# Designing a minibinder against ACR from Marinomonas spartinae

The target was ACR, a protein from Marinomonas spartinae, possibly represented here by a single domain. Its binding site combined a patch of β-strands and nearby loops with a stretch near the N-terminus.

Target sequence: MLRKRFYPQKRWSVPKKAILSVCIFLLINAPFSQGTEITKHCDLYFSNGVRLEAVPTAETNAQRRKGLSNRKNAGAGMLFVYPEAAPREFWMHNTLIPLTAGFLDANGVIINLAHMKPNTDTLHKSVQPAKTVLELGEGGFKKYGLKKGVRLEMTVCLQKG

The starting 84-residue binder: MAKKVEVEANGRTYIVMVYEVKIRGRPMLLFLIRPKDEDRARYYAFAPAKDVDADSPEALRRAAREALERGLVFDTKPDTTVDV

Folding the sequences together gives this model.
Amino acid sequence: MLRKRFYPQKRWSVPKKAILSVCIFLLINAPFSQGTEITKHCDLYFSNGVRLEAVPTAETNAQRRKGLSNRKNAGAGMLFVYPEAAPREFWMHNTLIPLTAGFLDANGVIINLAHMKPNTDTLHKSVQPAKTVLELGEGGFKKYGLKKGVRLEMTVCLQKG
Amino acid sequence: MAKKVEVEANGRTYIVMVYEVKIRGRPMLLFLIRPKDEDRARYYAFAPAKDVDADSPEALRRAAREALERGLVFDTKPDTTVDV
């Protein structure tokens, strides 16, 4: 019996299982996510062959609003994911370190960069609708060659359970 | 940085980026595959690192060609996320 060399994506997903009606009240009482803590970390694969590893990924409004505020360093940065592309505005209120924001369109293409000074309320805007924003520490985009036109090709994420 | 190879499969030429990764502690290779005449990756595939010599460009080409010819690839999208 020949073993397949490649894994199909569907086998890595947890299939939705039918849950018997007897558990309906448990689902109704399940807490909504109200935390700001990051539970997803993603490896980011760019069109220039660069990989960023274990980037904290903010998917909820609460997680995105907290961002990297009150942090002493950028660490691996942060990826901000939105359900739809829209004009985005970022600021550095309560953010203690310099960051650079990269705005990515719905196709994952870096539209523009914004270099942001700590503890400022200046609004830094995407020049086109953005679906994703990547924040890195000062010089991070330049270090990795991540500039306008470079594409985020894929993310591979680990969800802390 | 990715290892980069060029491969012919199914009458097309592809640029293949190969990354050594760990998935739940297991060493794997990620293949990101772009038709040479397009401006983005169209396919991806994972293989156990023990099954492909990542230091051999010909082994990487052979594995990528097999994945493409046997349809063992998945389509990418601009926001493709794989949860592991």

All structures were computed, and every effect reflects a prediction of the interface rather than a measurement. Each mutant was made from the baseline, the best design up to that point. Residues belong to the binder unless labelled as the target's.

## The sheet face and the target's N-terminal stretch

As a result of Val21→Ile/Leu32→Ile/Phe74→Asn, predicted affinity rose. Both isoleucines kept their predecessors' contacts: position 21 with target Tyr45, and position 32 with target Tyr45 and Met154. In a loop, Phe74 had rested against target Pro8 and Gln9. Asn74 gave up the proline but hydrogen-bonded to the glutamine's backbone. A small amide may suit that polar spot, though no change was tested alone. This mutant became the baseline.

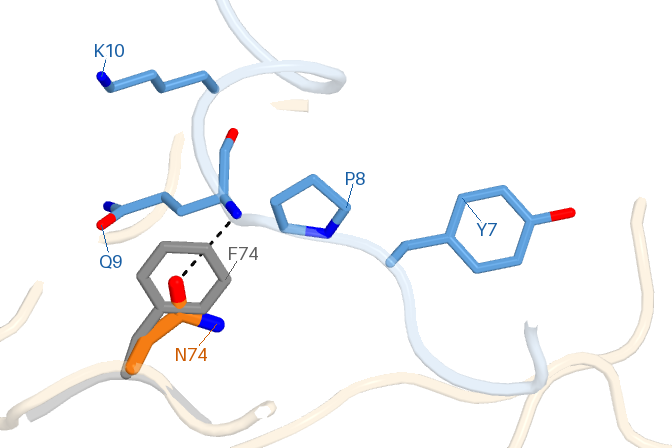
Phe74→Asn beside target Pro8 and Gln9, with the old side chain gray, the new one orange and target residues blue. Only one of the repeated predictions is pictured each time, with dashes for its possible hydrogen bonds; some don't hold up in repeat predictions, and the text doesn't count them.

Putting Ala2→Ser/Pro48→His/Arg62→Ser into the binder lowered predicted affinity. Ser2 lost alanine's backbone hydrogen bond to target Gly49, and Met1 came away too. His48 hydrogen-bonded to target Tyr7 but dropped proline's contact with target Arg5, which Ser62 only grazed. The new bond apparently did not repay the losses, and the baseline stayed.

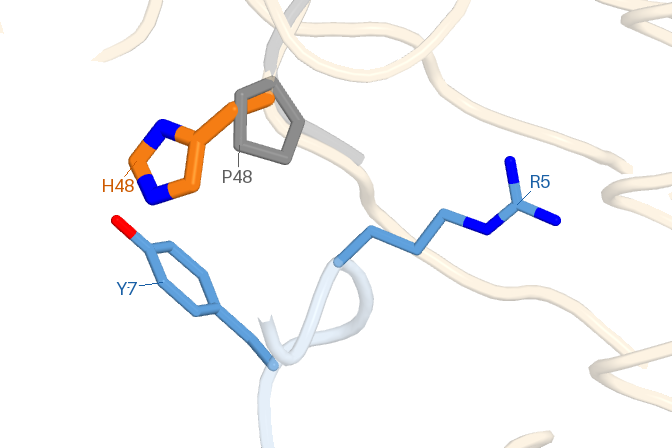
Pro48→His with target Arg5 and Tyr7.

The Arg40→His/Tyr44→Trp/Ala67→Gly mutant's predicted affinity sank below the baseline. His40 still lay against target Arg151. Trp44, on strand 4, kept target Met154 but lost tyrosine's hydrogen bond and packing with target Gln9, plausibly because it lacks the hydroxyl. Gly67 had no methyl group to offer target Phe6.

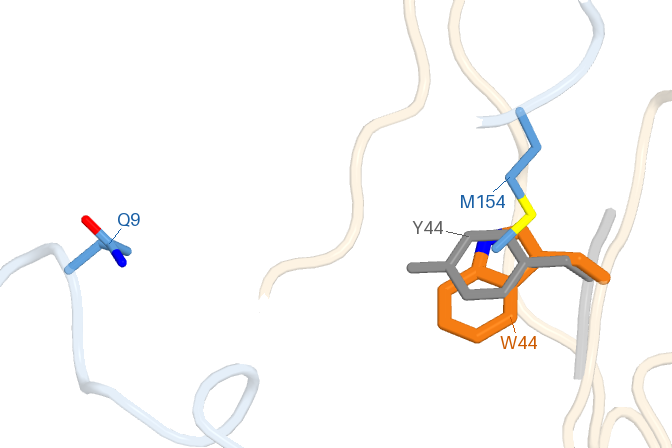
Tyr44→Trp with target Gln9 and Met154.

## The binder's strands and their polar partners

Predicted affinity following Met17→Arg/Thr76→Ile/Asp83→Asn turned out higher. Met17, on strand 2, had simply leaned on target Gly49. The long, positively charged Arg17 formed a salt bridge with target Glu153 and a hydrogen bond to the backbone of target Phe46. Ile76 brushed target Glu153 and Met154, while Asn83 replaced a salt bridge to target Lys40 with a hydrogen bond.

Elsewhere, Tyr19 gained a hydrogen bond to the backbone of target Gly49, as Ala2 lost its own. Arginine was an attractive explanation for the gain, but it was not isolated. All three changes joined the baseline.

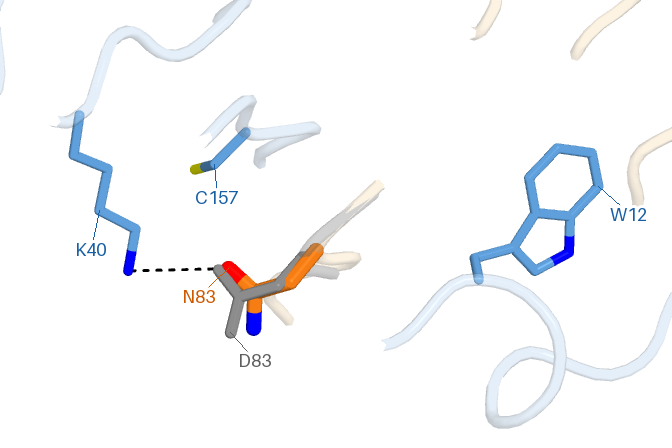
Asp83→Asn with target Trp12, Lys40 and Cys157.

Binding-wise, the Glu20→Arg/Ile32→Leu/Asp39→Leu mutant was predicted to be impaired. Arg20 kept the backbone hydrogen bond to target Arg51, Leu32 kept target Tyr45 and Met154, and Leu39 made slight new contact with target Glu153. Those local contacts explained little. However, the binder shifted and Arg17 lost both polar interactions. Placing a positive charge near target Arg51 may have contributed.

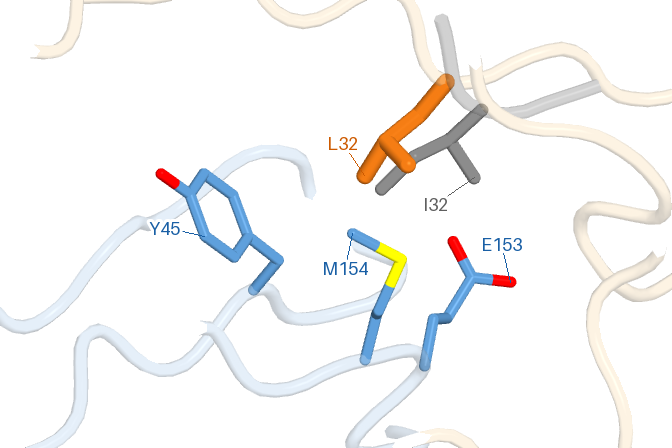
Ile32→Leu with target Tyr45, Glu153 and Met154.

When Phe31→Asn/Val52→Ala/Thr81→Gln was introduced, modelled binding weakened. Asn31 lost phenylalanine's packing against target Phe6, and the shorter Ala52 no longer reached target Arg5. Gln81 hydrogen-bonded to target Lys40 instead of target Thr155. The binder moved, with Ile23 and Met28 leaving target Trp12, which suggested a looser grip on the whole N-terminal stretch.

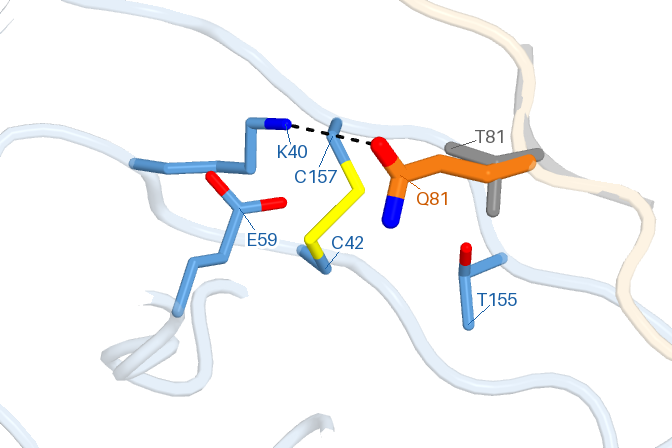
Thr81→Gln with target Lys40, Thr155 and Cys157.

With Leu30→Trp/Arg40→Gln/Pro48→Met, predicted affinity dropped sharply. No reliable complex emerged, so the new contacts were unknown. Leu30 had touched target Tyr45, Arg40 target Arg151, and Pro48 target Arg5 and Tyr7. Tryptophan might have crowded the sheet face, and methionine lacked proline's backbone rigidity.

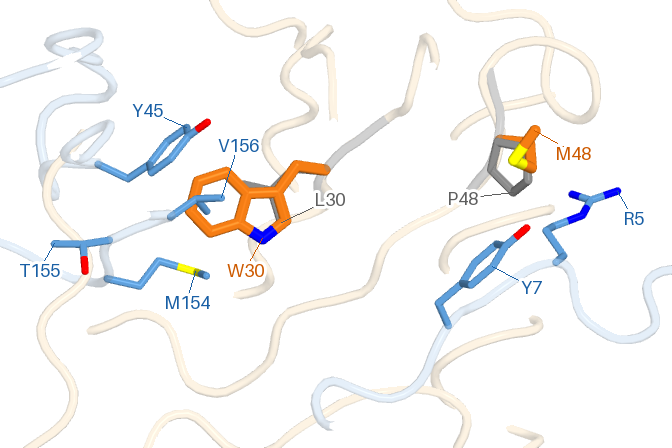
Leu30→Trp/Pro48→Met laid onto the earlier design's pose, with target Arg5, Tyr7, Tyr45 and Met154.

Putting in Arg17→Gln/Ala47→Phe/Val84→Glu made predicted affinity fall steeply. Neutral Gln17 bonded to the backbone of target Ser47 but could not replace the salt bridge. Phe47 lost alanine's contacts with target Arg5 and Phe6, perhaps being too large for the space. Glu84 kept its backbone bond to target Cys157 but lost target Val156, a nonpolar neighbour probably better matched by valine.

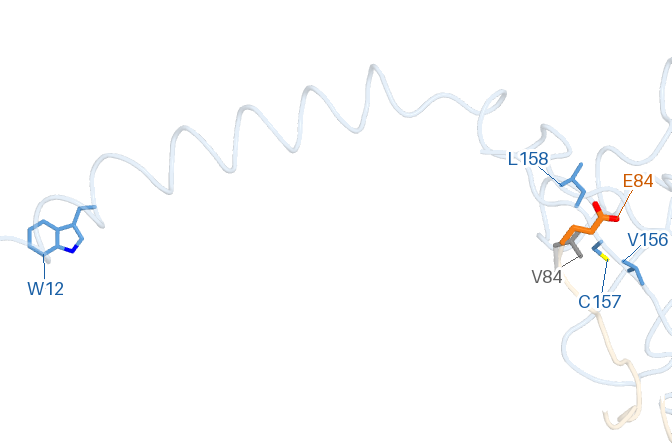
Val84→Glu with target Val156, Cys157 and Leu158.

The Lys77→Gln/Thr80→Pro/Asn83→Ser mutant's computed affinity fell below the baseline. Gln77 lost a faint contact with target Glu153. Pro80 traded packing on target Met154 for target Gly108, Leu152 and Glu153, and Ser83 touched target Cys157 instead of bonding to target Lys40. Thr81 and Val82 both lost hydrogen bonds to target Thr155, so the pairing of strand 5 with the target appeared to have frayed.

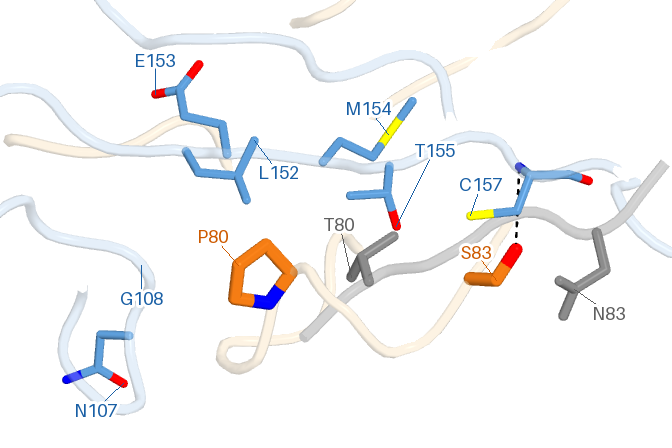
Thr80→Pro/Asn83→Ser with target Gly108, Leu152, Glu153, Met154, Thr155 and Cys157.

## Around target Tyr45 and Trp12

Predicted affinity following Tyr19→His/Phe46→Ile/Ala67→Lys came out much lower. The shorter His19 still touched target Tyr45 but lost target Arg51 and the bond to target Gly49. Ile46 lost both phenylalanine's packing on target Trp12 and its backbone pairing with target Tyr7. Lys67 left target Phe6, as glycine had, hinting that alanine's small nonpolar group fitted there. The binder also shifted, breaking Arg17's polar contacts.

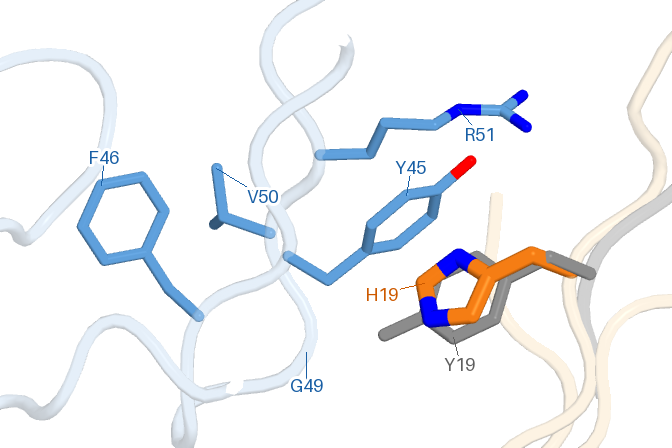
Tyr19→His with target Tyr45, Gly49 and Arg51.

In predicted binding, the Arg17→Leu/Ile21→Gly/Ile32→Trp mutant was severely impaired. It could not be placed on the target with confidence. Leucine could not supply Arg17's polar bonds, glycine at the lightly contacting position 21 may have destabilised strand 2, and tryptophan may have overfilled Ile32's place against target Tyr45 and Met154.

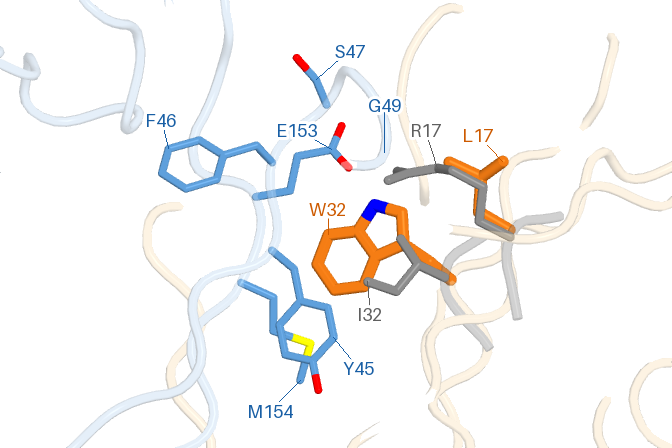
Ile32→Trp/Arg17→Leu with target Tyr45, Phe46, Glu153 and Met154.

When Arg17→Glu/Ile23→Leu/Arg26→Tyr went into the baseline, modelled binding was greatly weakened. Again the placement was too uncertain to read. Ile23 had packed against target Trp12, which Arg26 had only skimmed. The charge reversal was a reasonable suspect, since Glu17 would be expected to repel target Glu153.

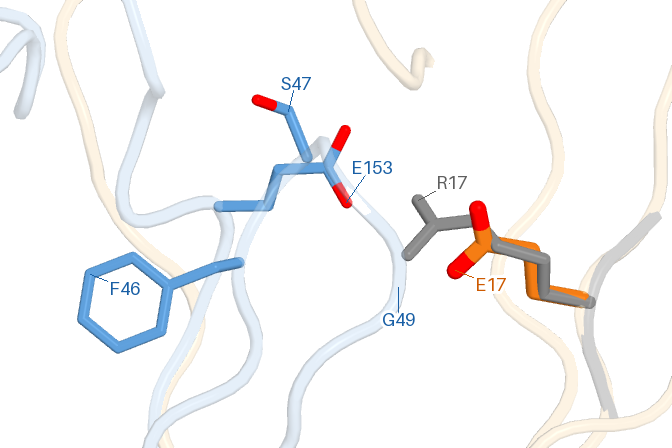
Arg17→Glu laid onto the earlier design's pose, with target Phe46 and Glu153.

## The binder's helix, loops and neighbouring strands

As a result of Phe31→Tyr/Leu72→Phe/Pro78→Leu, predicted affinity declined. Tyr31 and Phe72 both lost their predecessors' contact with target Phe6, suggesting little tolerance for added polarity or bulk there. Leu78 met target Asn107 more fully than proline had, but Ile23 and Met28 came off target Trp12.

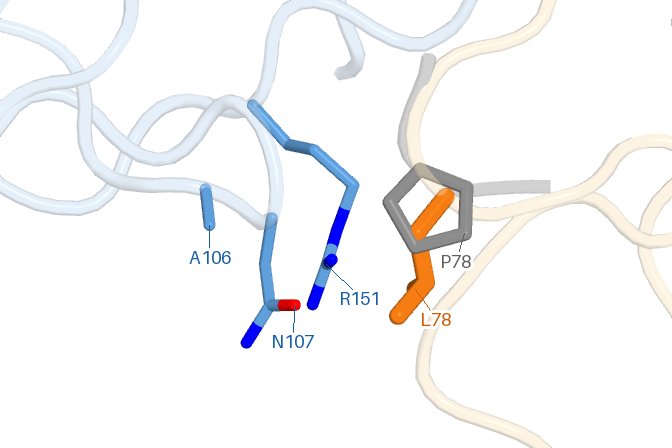
Pro78→Leu with target Ala106, Asn107 and Arg151.

With Leu30→Val/Asp39→Leu/Glu66→Asn in the binder, predicted affinity plunged. No dependable binding arrangement was found. In the baseline, Leu30 had touched target Tyr45, Glu66 on the helix had touched target Leu2, and Asp39 had no steady partner. With both larger and smaller replacements now tried, leucine's size may have mattered at position 30, though other changes accompanied each.

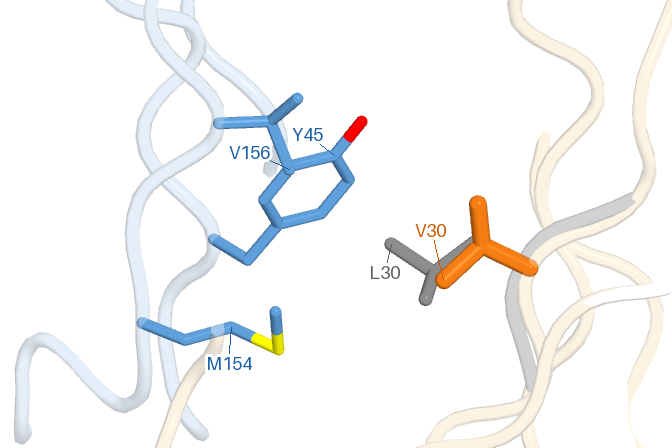
Leu30→Val laid onto the earlier design's pose, with target Tyr45, Met154 and Val156.

The Ile21→Phe/Glu66→Asp/Thr81→Asn mutant's predicted affinity sank far below the baseline. Phe21 spread over target Tyr45, Gly49, Val50 and Arg51, much more than isoleucine had, but the binder now sat in a different orientation. Asp66 lost target Leu2, and Asn81 bonded to the backbone of target Thr155 while losing target Cys157. Richer contact at one position did not make a better interface.

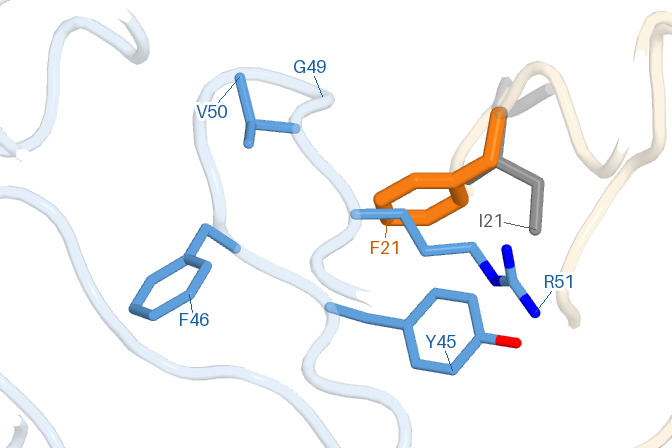
Ile21→Phe with target Tyr45, Gly49, Val50 and Arg51, the old binder laid onto the new pose.

Computed affinity following Ala45→Met/Glu66→Arg/Val82→Phe was far lower. The complex was too uncertain to yield contacts. Ala45 had sat against target Phe6, and Val82 had packed on target Val156 while pairing with the backbone of target Thr155 and Cys157. Larger side chains may have crowded both places, and Arg66 reversed the charge of the residue that had touched target Leu2.

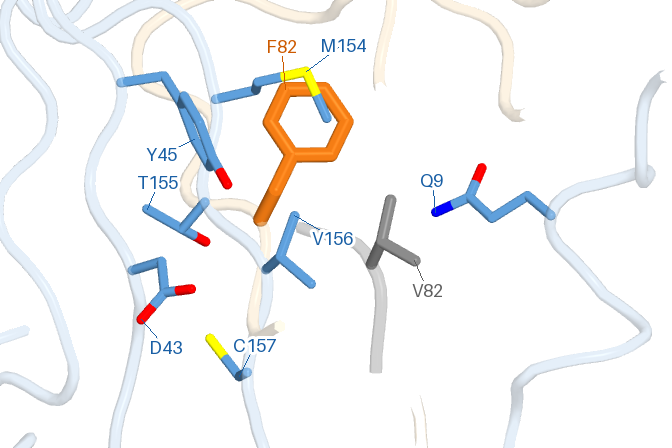
Val82→Phe laid onto the earlier design's pose, with target Thr155, Val156 and Cys157.

Binding-wise, Glu66→Leu/Ile76→Val/Pro78→Arg was predicted to be much poorer. Leu66 lost target Leu2, Val76 kept only a faint touch on target Glu153, and Arg78 settled against target Asn107. Contacts with target Trp12 and Tyr44's bond to target Gln9 also went. Every mutant replacing Glu66 fared far worse, although its modest baseline contact did not explain why.

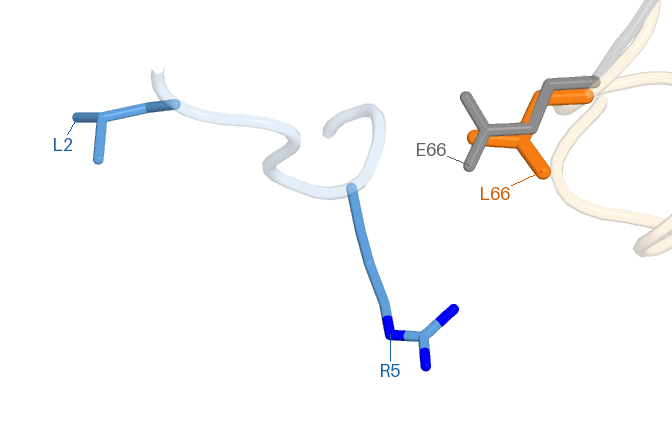
Glu66→Leu with target Leu2 and Arg5.

## What this target wants from a binder

The best design combined Val21→Ile/Leu32→Ile/Phe74→Asn with Met17→Arg/Thr76→Ile/Asp83→Asn. Its interface was modelled with confidence, and its predicted binding was far better than the start's.

Final sequence: MAKKVEVEANGRTYIVRVYEIKIRGRPMLLFIIRPKDEDRARYYAFAPAKDVDADSPEALRRAAREALERGLVNDIKPDTTVNV

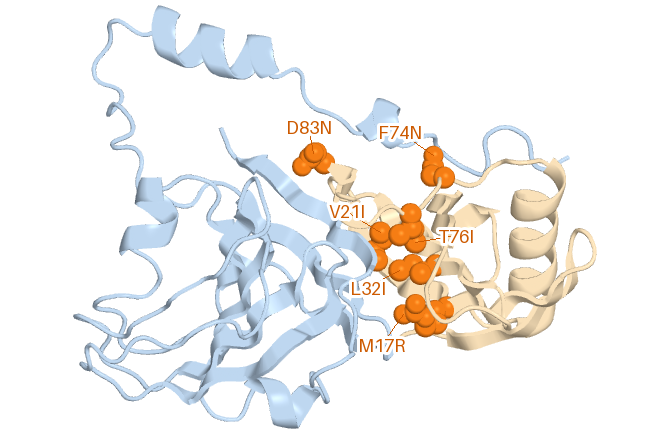
The final complex, with the target pale blue, the binder pale orange and side chains that differ from the start as orange spheres.

Because changes came in groups, each preference here is an inference. On the target's sheet, the predictions favored a long positive side chain at position 17 for target Glu153, with Tyr19 and the medium-sized aliphatic Leu30 and Ile32 around target Tyr45. They also favored intact backbone pairing from Thr80 to Val84 along target Thr155 to Cys157, with valines at 82 and 84 and hydrogen-bonding side chains at 81 and 83.

Along the target's N-terminal stretch, they favored a close nonpolar fit. Phe31, Leu72 and small alanines at 45, 47 and 67 surrounded target Phe6, while Ile23, Met28 and Phe46 met target Trp12. Tyr44 supplied a hydrogen bond to target Gln9, and Pro48 and Glu66 looked worth keeping.

The predictions argued against removing the positive charge at 17, adding bulk at 21, 30, 32, 45, 47 or 82, and disturbing the strand pairing or the packing around target Phe6 and Trp12 for the sake of a new local contact.